# Mutating a Helical Minibinder Against a DUF493 Protein

The target was a DUF493 domain-containing protein from a Planctomycetota bacterium. Its binding site spanned several β-strands, neighbouring loops and one face of a helix.

Target sequence: MPALVEPLDGRPDIEYPCRWRYRVIGRDGLTLRAVVATLLGDREYTVADGNTSRSGKYRSIDLNVLVPDEDTRLSIFYQLSWHEDVAFVL

Starting sequence of the 66-residue minibinder: SSEEEEEEEMQELVDFIIEEPTSEMSLEELIEQLKEALEKQGKKNPAYKKVFEKVKELYKEQQEQQ

Modelled complex:
Amino acid sequence: MPALVEPLDGRPDIEYPCRWRYRVIGRDGLTLRAVVATLLGDREYTVADGNTSRSGKYRSIDLNVLVPDEDTRLSIFYQLSWHEDVAFVL
Amino acid sequence: SSEEEEEEEMQELVDFIIEEPTSEMSLEELIEQLKEALEKQGKKNPAYKKVFEKVKELYKEQQEQQ
């Protein structure tokens, strides 16, 4: 099978629906939780506190979202990563 | 200078991301997730490339020690 047919977007090995973990990093935990709540609304998700960086400048939260398809998984990634209060999403 | 402060903040962010444990994900799985993130956001946020390069370095070291 030539690698040339592999799609540049998406990961075909993921089966949906699934629970997807996002690690969201920013400077303020209450702000991060507010961003997540506004973005996700009534979707099924959980949030857990993560860690704080050595100087205290950064902190993480772990977000687990039930996503129905790849478009939703990627849309959430984009909306989180583009938010001005979010420094990084993994 | 402001450039030095920005680089220091960027390095602290990168270090935080790398040092934060994720026992549920192998380095190989992390590399695949970072490839997707880098493709989608790498031009907007330089942290993605820095993290990806560091994780690849760690993966190579792991393979050499096994």

All structures were predicted, and the binding outcomes were computed from them rather than measured. Each step mutated the incumbent, the best design so far, and was judged against it.

## Step 1: Q41F

Q41F was predicted to be strongly deleterious and was discarded. In binder helix 2, Gln41 had rested against target Phe77 and hydrogen-bonded to Ser81. Phenylalanine met target Tyr78 instead and the binder shifted, suggesting that the ring did not fit the original space.

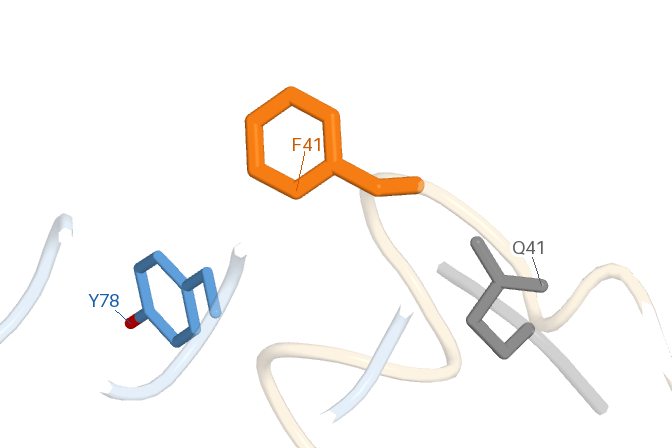
Q41F beside target Tyr78 (blue), with the old side chain (gray) overlaid on the pose of the new (orange). These views use one predicted model apiece and draw its polar contacts as dashes; only those that persist from model to model count as bonds in the text.

## Step 2: F16Y and E36Y

F16Y with E36Y ranked lower and was dropped. The binder's Tyr16 kept most of the phenylalanine's contacts and added hydrogen bonds to target Asn51 and Ser60, but binder Glu20 lost its bond to the Asn51 backbone, perhaps through competition. Tyr36 gave up a salt bridge to target Arg73, so either mutation could have been responsible.

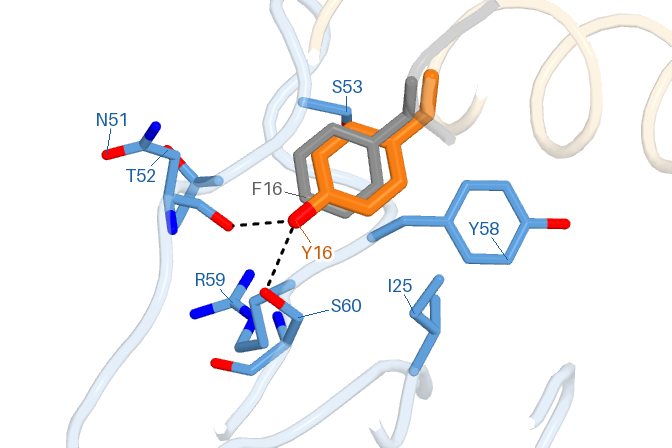
F16Y among target Ile25, Asn51, Tyr58 and Ser60.

## Step 3: Q41T

Q41T was predicted to be neutral, leaving the incumbent in place. Threonine still touched target Phe77 but made no hydrogen bond to Ser81, which implied that this bond was dispensable.

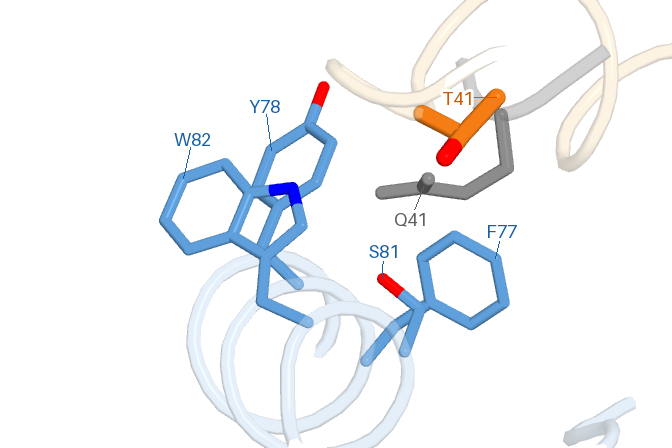
Q41T facing target Phe77, Tyr78, Ser81 and Trp82.

## Step 4: E19D, E36K and E39D

Together, E19D, E36K and E39D were predicted to weaken binding and were not kept. The aspartates lost only glancing contacts. Charge reversal at binder position 36 removed the salt bridge to target Arg73 and contacts with Arg11 and Leu74, a plausible cause that was not tested alone.

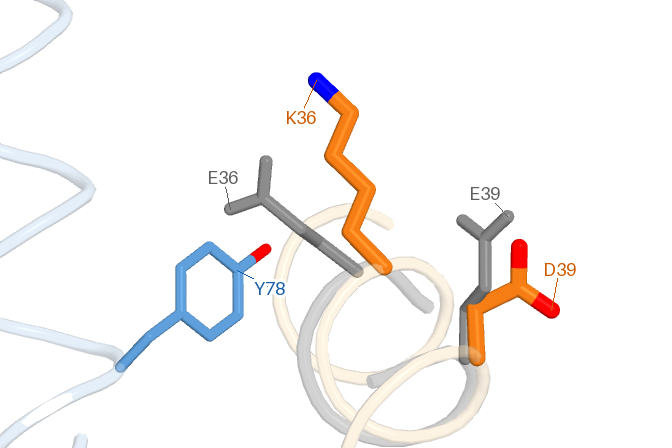
E36K and E39D with target Tyr78, the old binder overlaid on the new pose.

## Step 5: Y48Q

Y48Q ranked far lower and was rejected. From binder helix 3, Tyr48 had set its ring against target Phe77 and Phe88 and hydrogen-bonded to the Val89 backbone. Glutamine only grazed target Ser81 and Phe88, and the binder moved, as though it had lost an anchor.

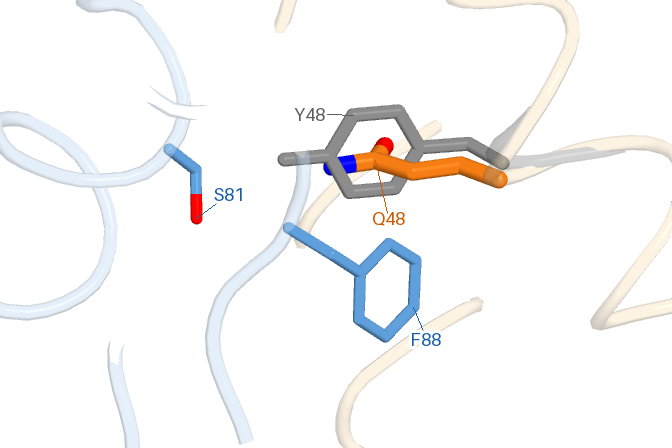
Y48Q near target Ser81 and Phe88, the old binder overlaid on the new pose.

## Step 6: E12S, Q41I and Y48V

The combination of E12S, Q41I and Y48V was predicted to be very harmful and was set aside. Binder Ser12 held target Ser55 but released Ser53 and Tyr58, while binder Ile41 lay against target Ser81 and Trp82. Valine retained target Phe88 without reaching Phe77 or Val89, echoing the previous loss of tyrosine.

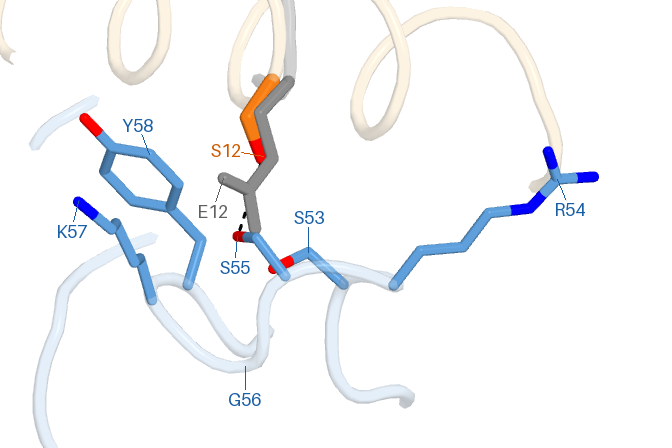
E12S beside the target loop from Ser53 to Tyr58.

## Step 7: Q33Y and Y48F

Q33Y with Y48F was predicted to be highly damaging, and the incumbent stayed. Both new rings contacted the target, but the hydrogen bonds from binder positions 33 and 48 to the backbone of target Leu90 and Val89 disappeared. Aromatic packing apparently could not replace them, although their separate importance was unresolved.

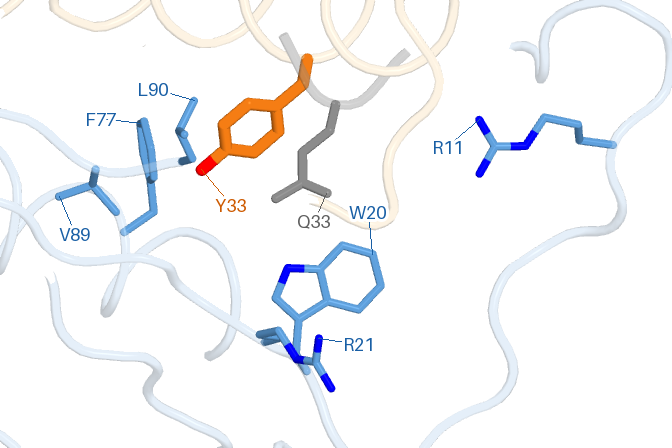
Q33Y near target Phe77, Val89 and Leu90.

## Step 8: E9Y and V51N

E9Y and V51N together ranked much lower and were abandoned. In binder helix 1, Tyr9 still lay against target Arg27 and Lys57 but lacked the charge for glutamate's salt bridges. Binder Asn51 only brushed target Phe88, where valine had supplied a nonpolar surface. The pose also changed.

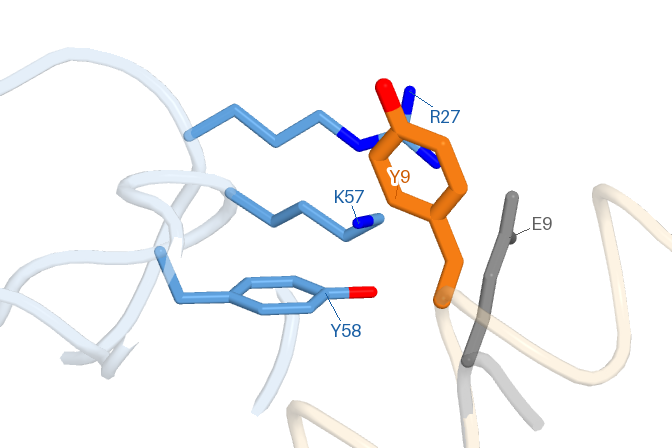
E9Y with target Arg27, Lys57 and Tyr58.

## Step 9: E9P and E20L

The pair E9P and E20L was predicted to be deleterious and was not retained. Proline forfeited the salt bridges to target Arg27 and Lys57. Leucine touched target Ile25 and Asn51 but could not reproduce glutamate's bridge to Arg23 or its hydrogen bonds to Asn51 and Ser60.

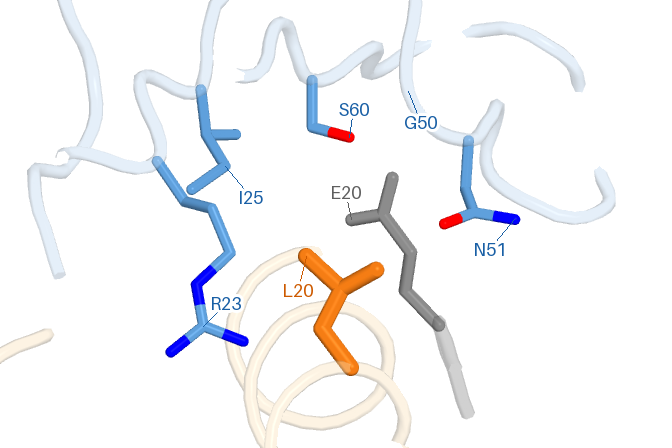
E20L among target Arg23, Ile25, Asn51 and Ser60.

## Step 10: E12L

E12L was predicted to be harmless but was not adopted. Leucine exchanged hydrogen bonds to target Ser53 and Ser55 for packing against Ser55 and Lys57, so this loop seemed to accept either kind of partner.

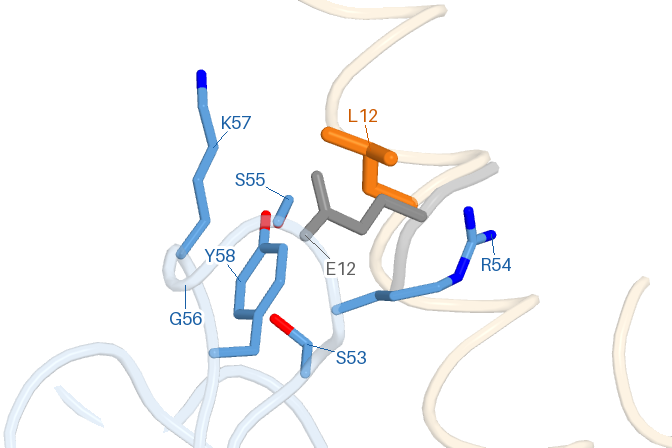
E12L beside target Ser53, Ser55, Lys57 and Tyr58.

## Step 11: I17L and E39V

I17L with E39V was predicted to weaken binding greatly and was discarded. Leucine contacted target Ile25 and Phe88 just as isoleucine had, and valine lost only faint contacts with target Leu8 and Asp9. Binder Glu20 and Gln33 loosened their hold, but the contacts did not explain so large a decline.

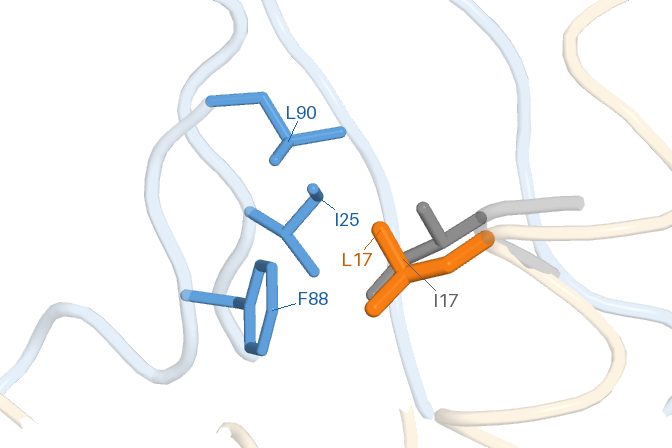
I17L near target Ile25, Phe88 and Leu90.

## Step 12: E9D, E12T and E20Q

E9D, E12T and E20Q were predicted to be tolerated together, without displacing the incumbent. Aspartate preserved the salt bridges to target Arg27 and Lys57, while threonine retained only Tyr58. Glutamine lost the bridge to target Arg23 yet still hydrogen-bonded to Asn51 and Ser60, suggesting that polarity mattered more than charge there.

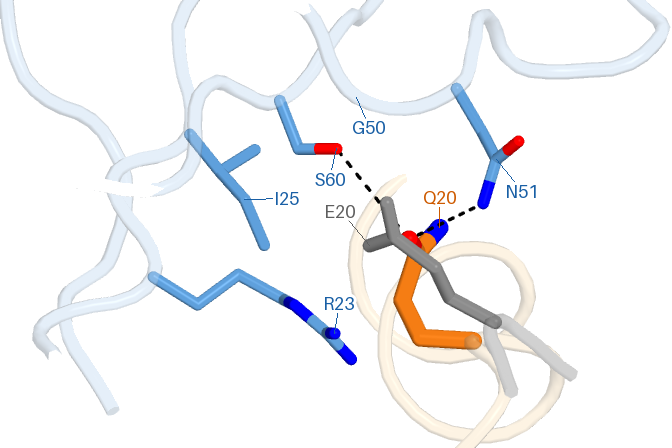
E20Q among target Arg23, Ile25, Asn51 and Ser60.

## Step 13: S23K

S23K was predicted to be beneficial and gave the new incumbent. Neither serine nor lysine at this helix 1 position touched the target consistently, so the contacts left the gain unexplained.

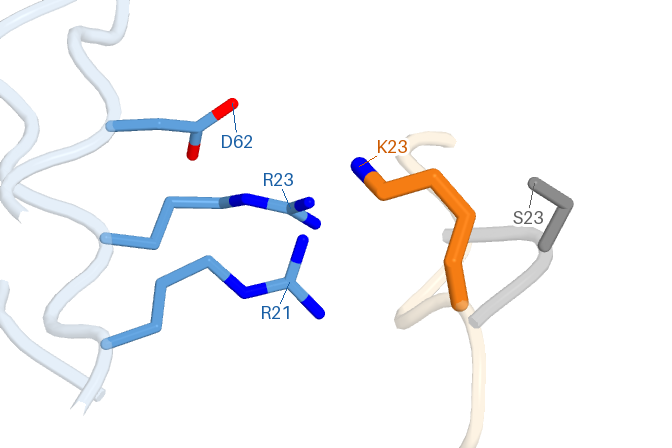
S23K with target Arg21, Arg23 and Asp62.

## Step 14: P21N, E24D and E28L

Added to S23K, the mutations P21N, E24D and E28L were predicted to strengthen binding and were carried forward. Binder Glu24 had only skimmed target Arg21, whereas the shorter aspartate formed salt bridges with Arg21 and Arg23, even as binder Glu20 lost its own. Binder Asn21 made light contacts, and Leu28 none that persisted. The new charge pairing was a plausible cause, though no variant isolated it.

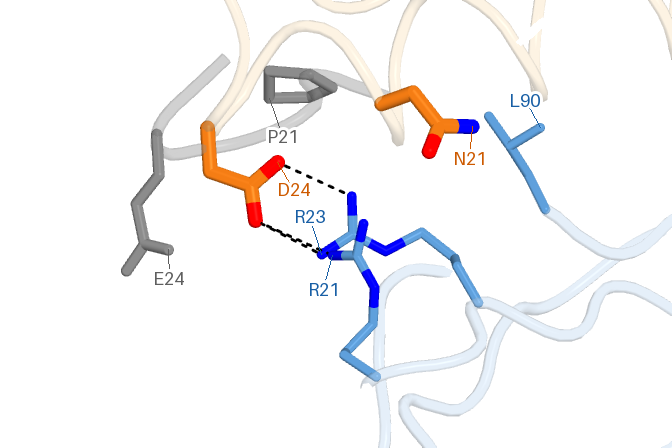
E24D and P21N near target Arg21, Arg23 and Leu90, the old binder overlaid on the new pose.

## Step 15: K23Y and Q41F

K23Y with Q41F ranked lower and was dropped. Tyrosine removed a positive charge near target Arg23 but found no lasting partner. Phenylalanine spread across target Phe77, Tyr78, Ser81 and Trp82, yet the binder shifted and its Asp24 lost the bridge to target Arg23. As in step 1, the ring may have been too bulky.

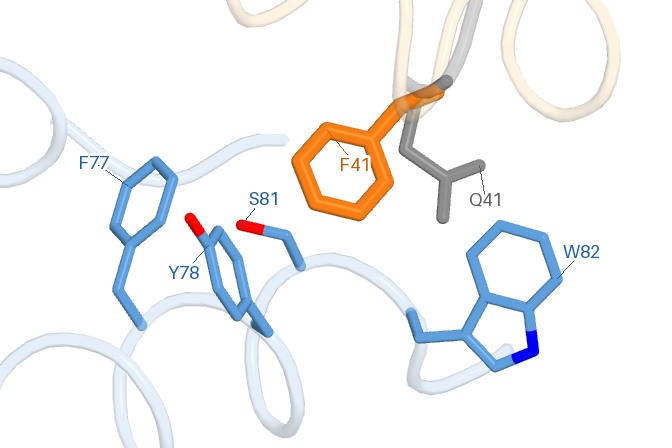
Q41F against target Phe77, Tyr78, Ser81 and Trp82, the old binder overlaid on the new pose.

## Step 16: L30M and Q41S

L30M and Q41S were jointly predicted to be neutral and were not taken up. Methionine engaged target Leu90 more fully than leucine had, while serine kept the hydrogen bond to target Ser81 but lost Phe77.

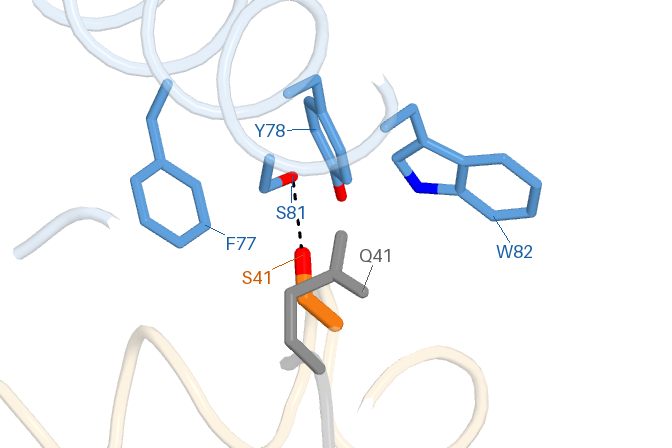
Q41S facing target Phe77, Tyr78, Ser81 and Trp82.

## Step 17: Q41L

Q41L ranked about level with the incumbent, which remained. Leucine lay against target Phe77, Tyr78 and Ser81 without glutamine's hydrogen bond, further evidence that this position did not need a polar group.

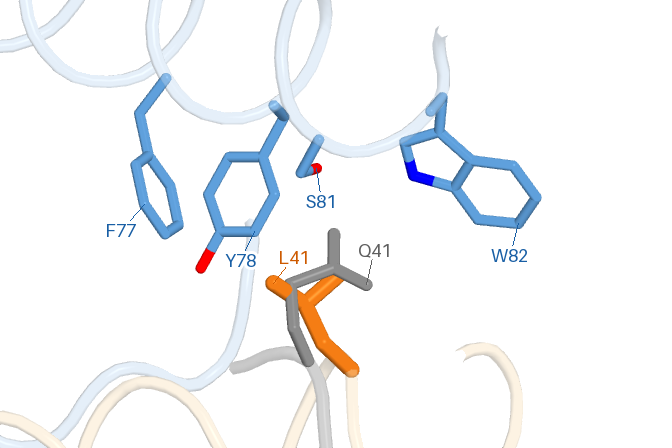
Q41L beside target Phe77, Tyr78, Ser81 and Trp82.

## Step 18: Q41A and V51A

Q41A with V51A was predicted to be advantageous, and both entered the incumbent. Binder Ala41 retained target Phe77, while Ala51 gave up a marginal contact with target Phe88, which binder Leu34 now reached. Smaller side chains may have let the helices settle better, but neither mutation could be credited alone.

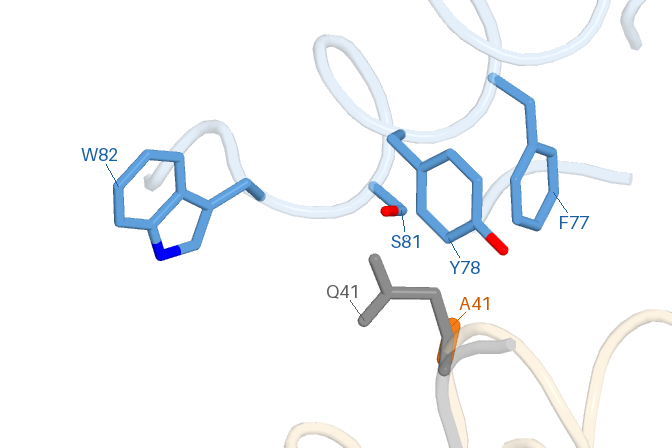
Q41A facing target Phe77, Tyr78, Ser81 and Trp82.

## Step 19: A47K and Y48R

A47K with Y48R was predicted to be severely damaging and was rejected. Lysine scarcely reached target Ala87. Arginine kept target Phe88 and hydrogen-bonded to Ser81, but lost the bond to the Val89 backbone, as had every other replacement of binder Tyr48.

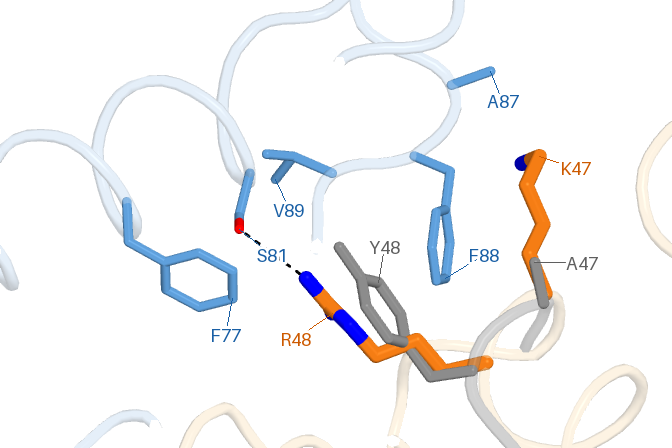
Y48R and A47K among target Phe77, Ser81, Ala87, Phe88 and Val89.

## The design carrying P21N, S23K, E24D, E28L, Q41A and V51A

The incumbent from step 18 was the best design overall. It ranked far higher than the start, and its interface was predicted with confidence.

Final sequence: SSEEEEEEEMQELVDFIIEENTKDMSLLELIEQLKEALEKAGKKNPAYKKAFEKVKELYKEQQEQQ

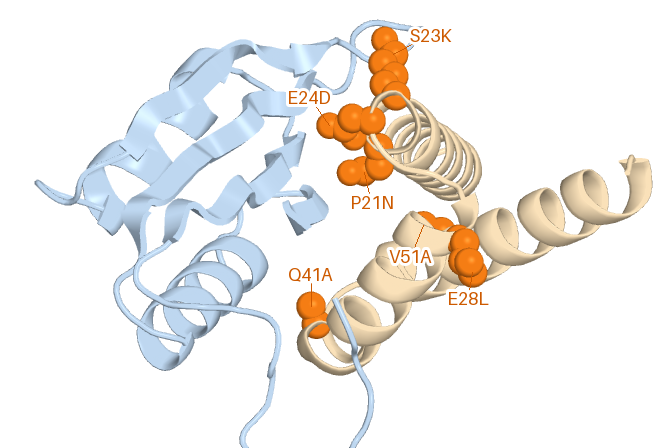
The final complex, with the target pale blue, the binder pale orange and the mutated side chains as orange spheres.

## What the target wanted from a binder

Along binder helix 1, the predictions favored a nonpolar centre flanked by acids. Leu13, Phe16 and Ile17 covered target Ile25, Tyr58, Ala87 and Phe88. An acid at binder position 9 paired with target Arg27 and Lys57, and binder Asp24 with target Arg21 and Arg23. Binder position 20 appeared to need a hydrogen-bonding side chain, whereas position 12 was permissive.

On the binder's other helices, the predictions favored tyrosine at 48, joining ring packing against target Phe88 with a hydrogen bond to the Val89 backbone. Binder Leu34 covered target Phe88 and Leu90, and alanines at 41 and 51 were preferred as a pair. The clearest changes to avoid were replacing Tyr48 and placing phenylalanine at 41. Removing the acid at 9 or 36, or introducing I17L, also accompanied lower ranks, though only in combination with other mutations.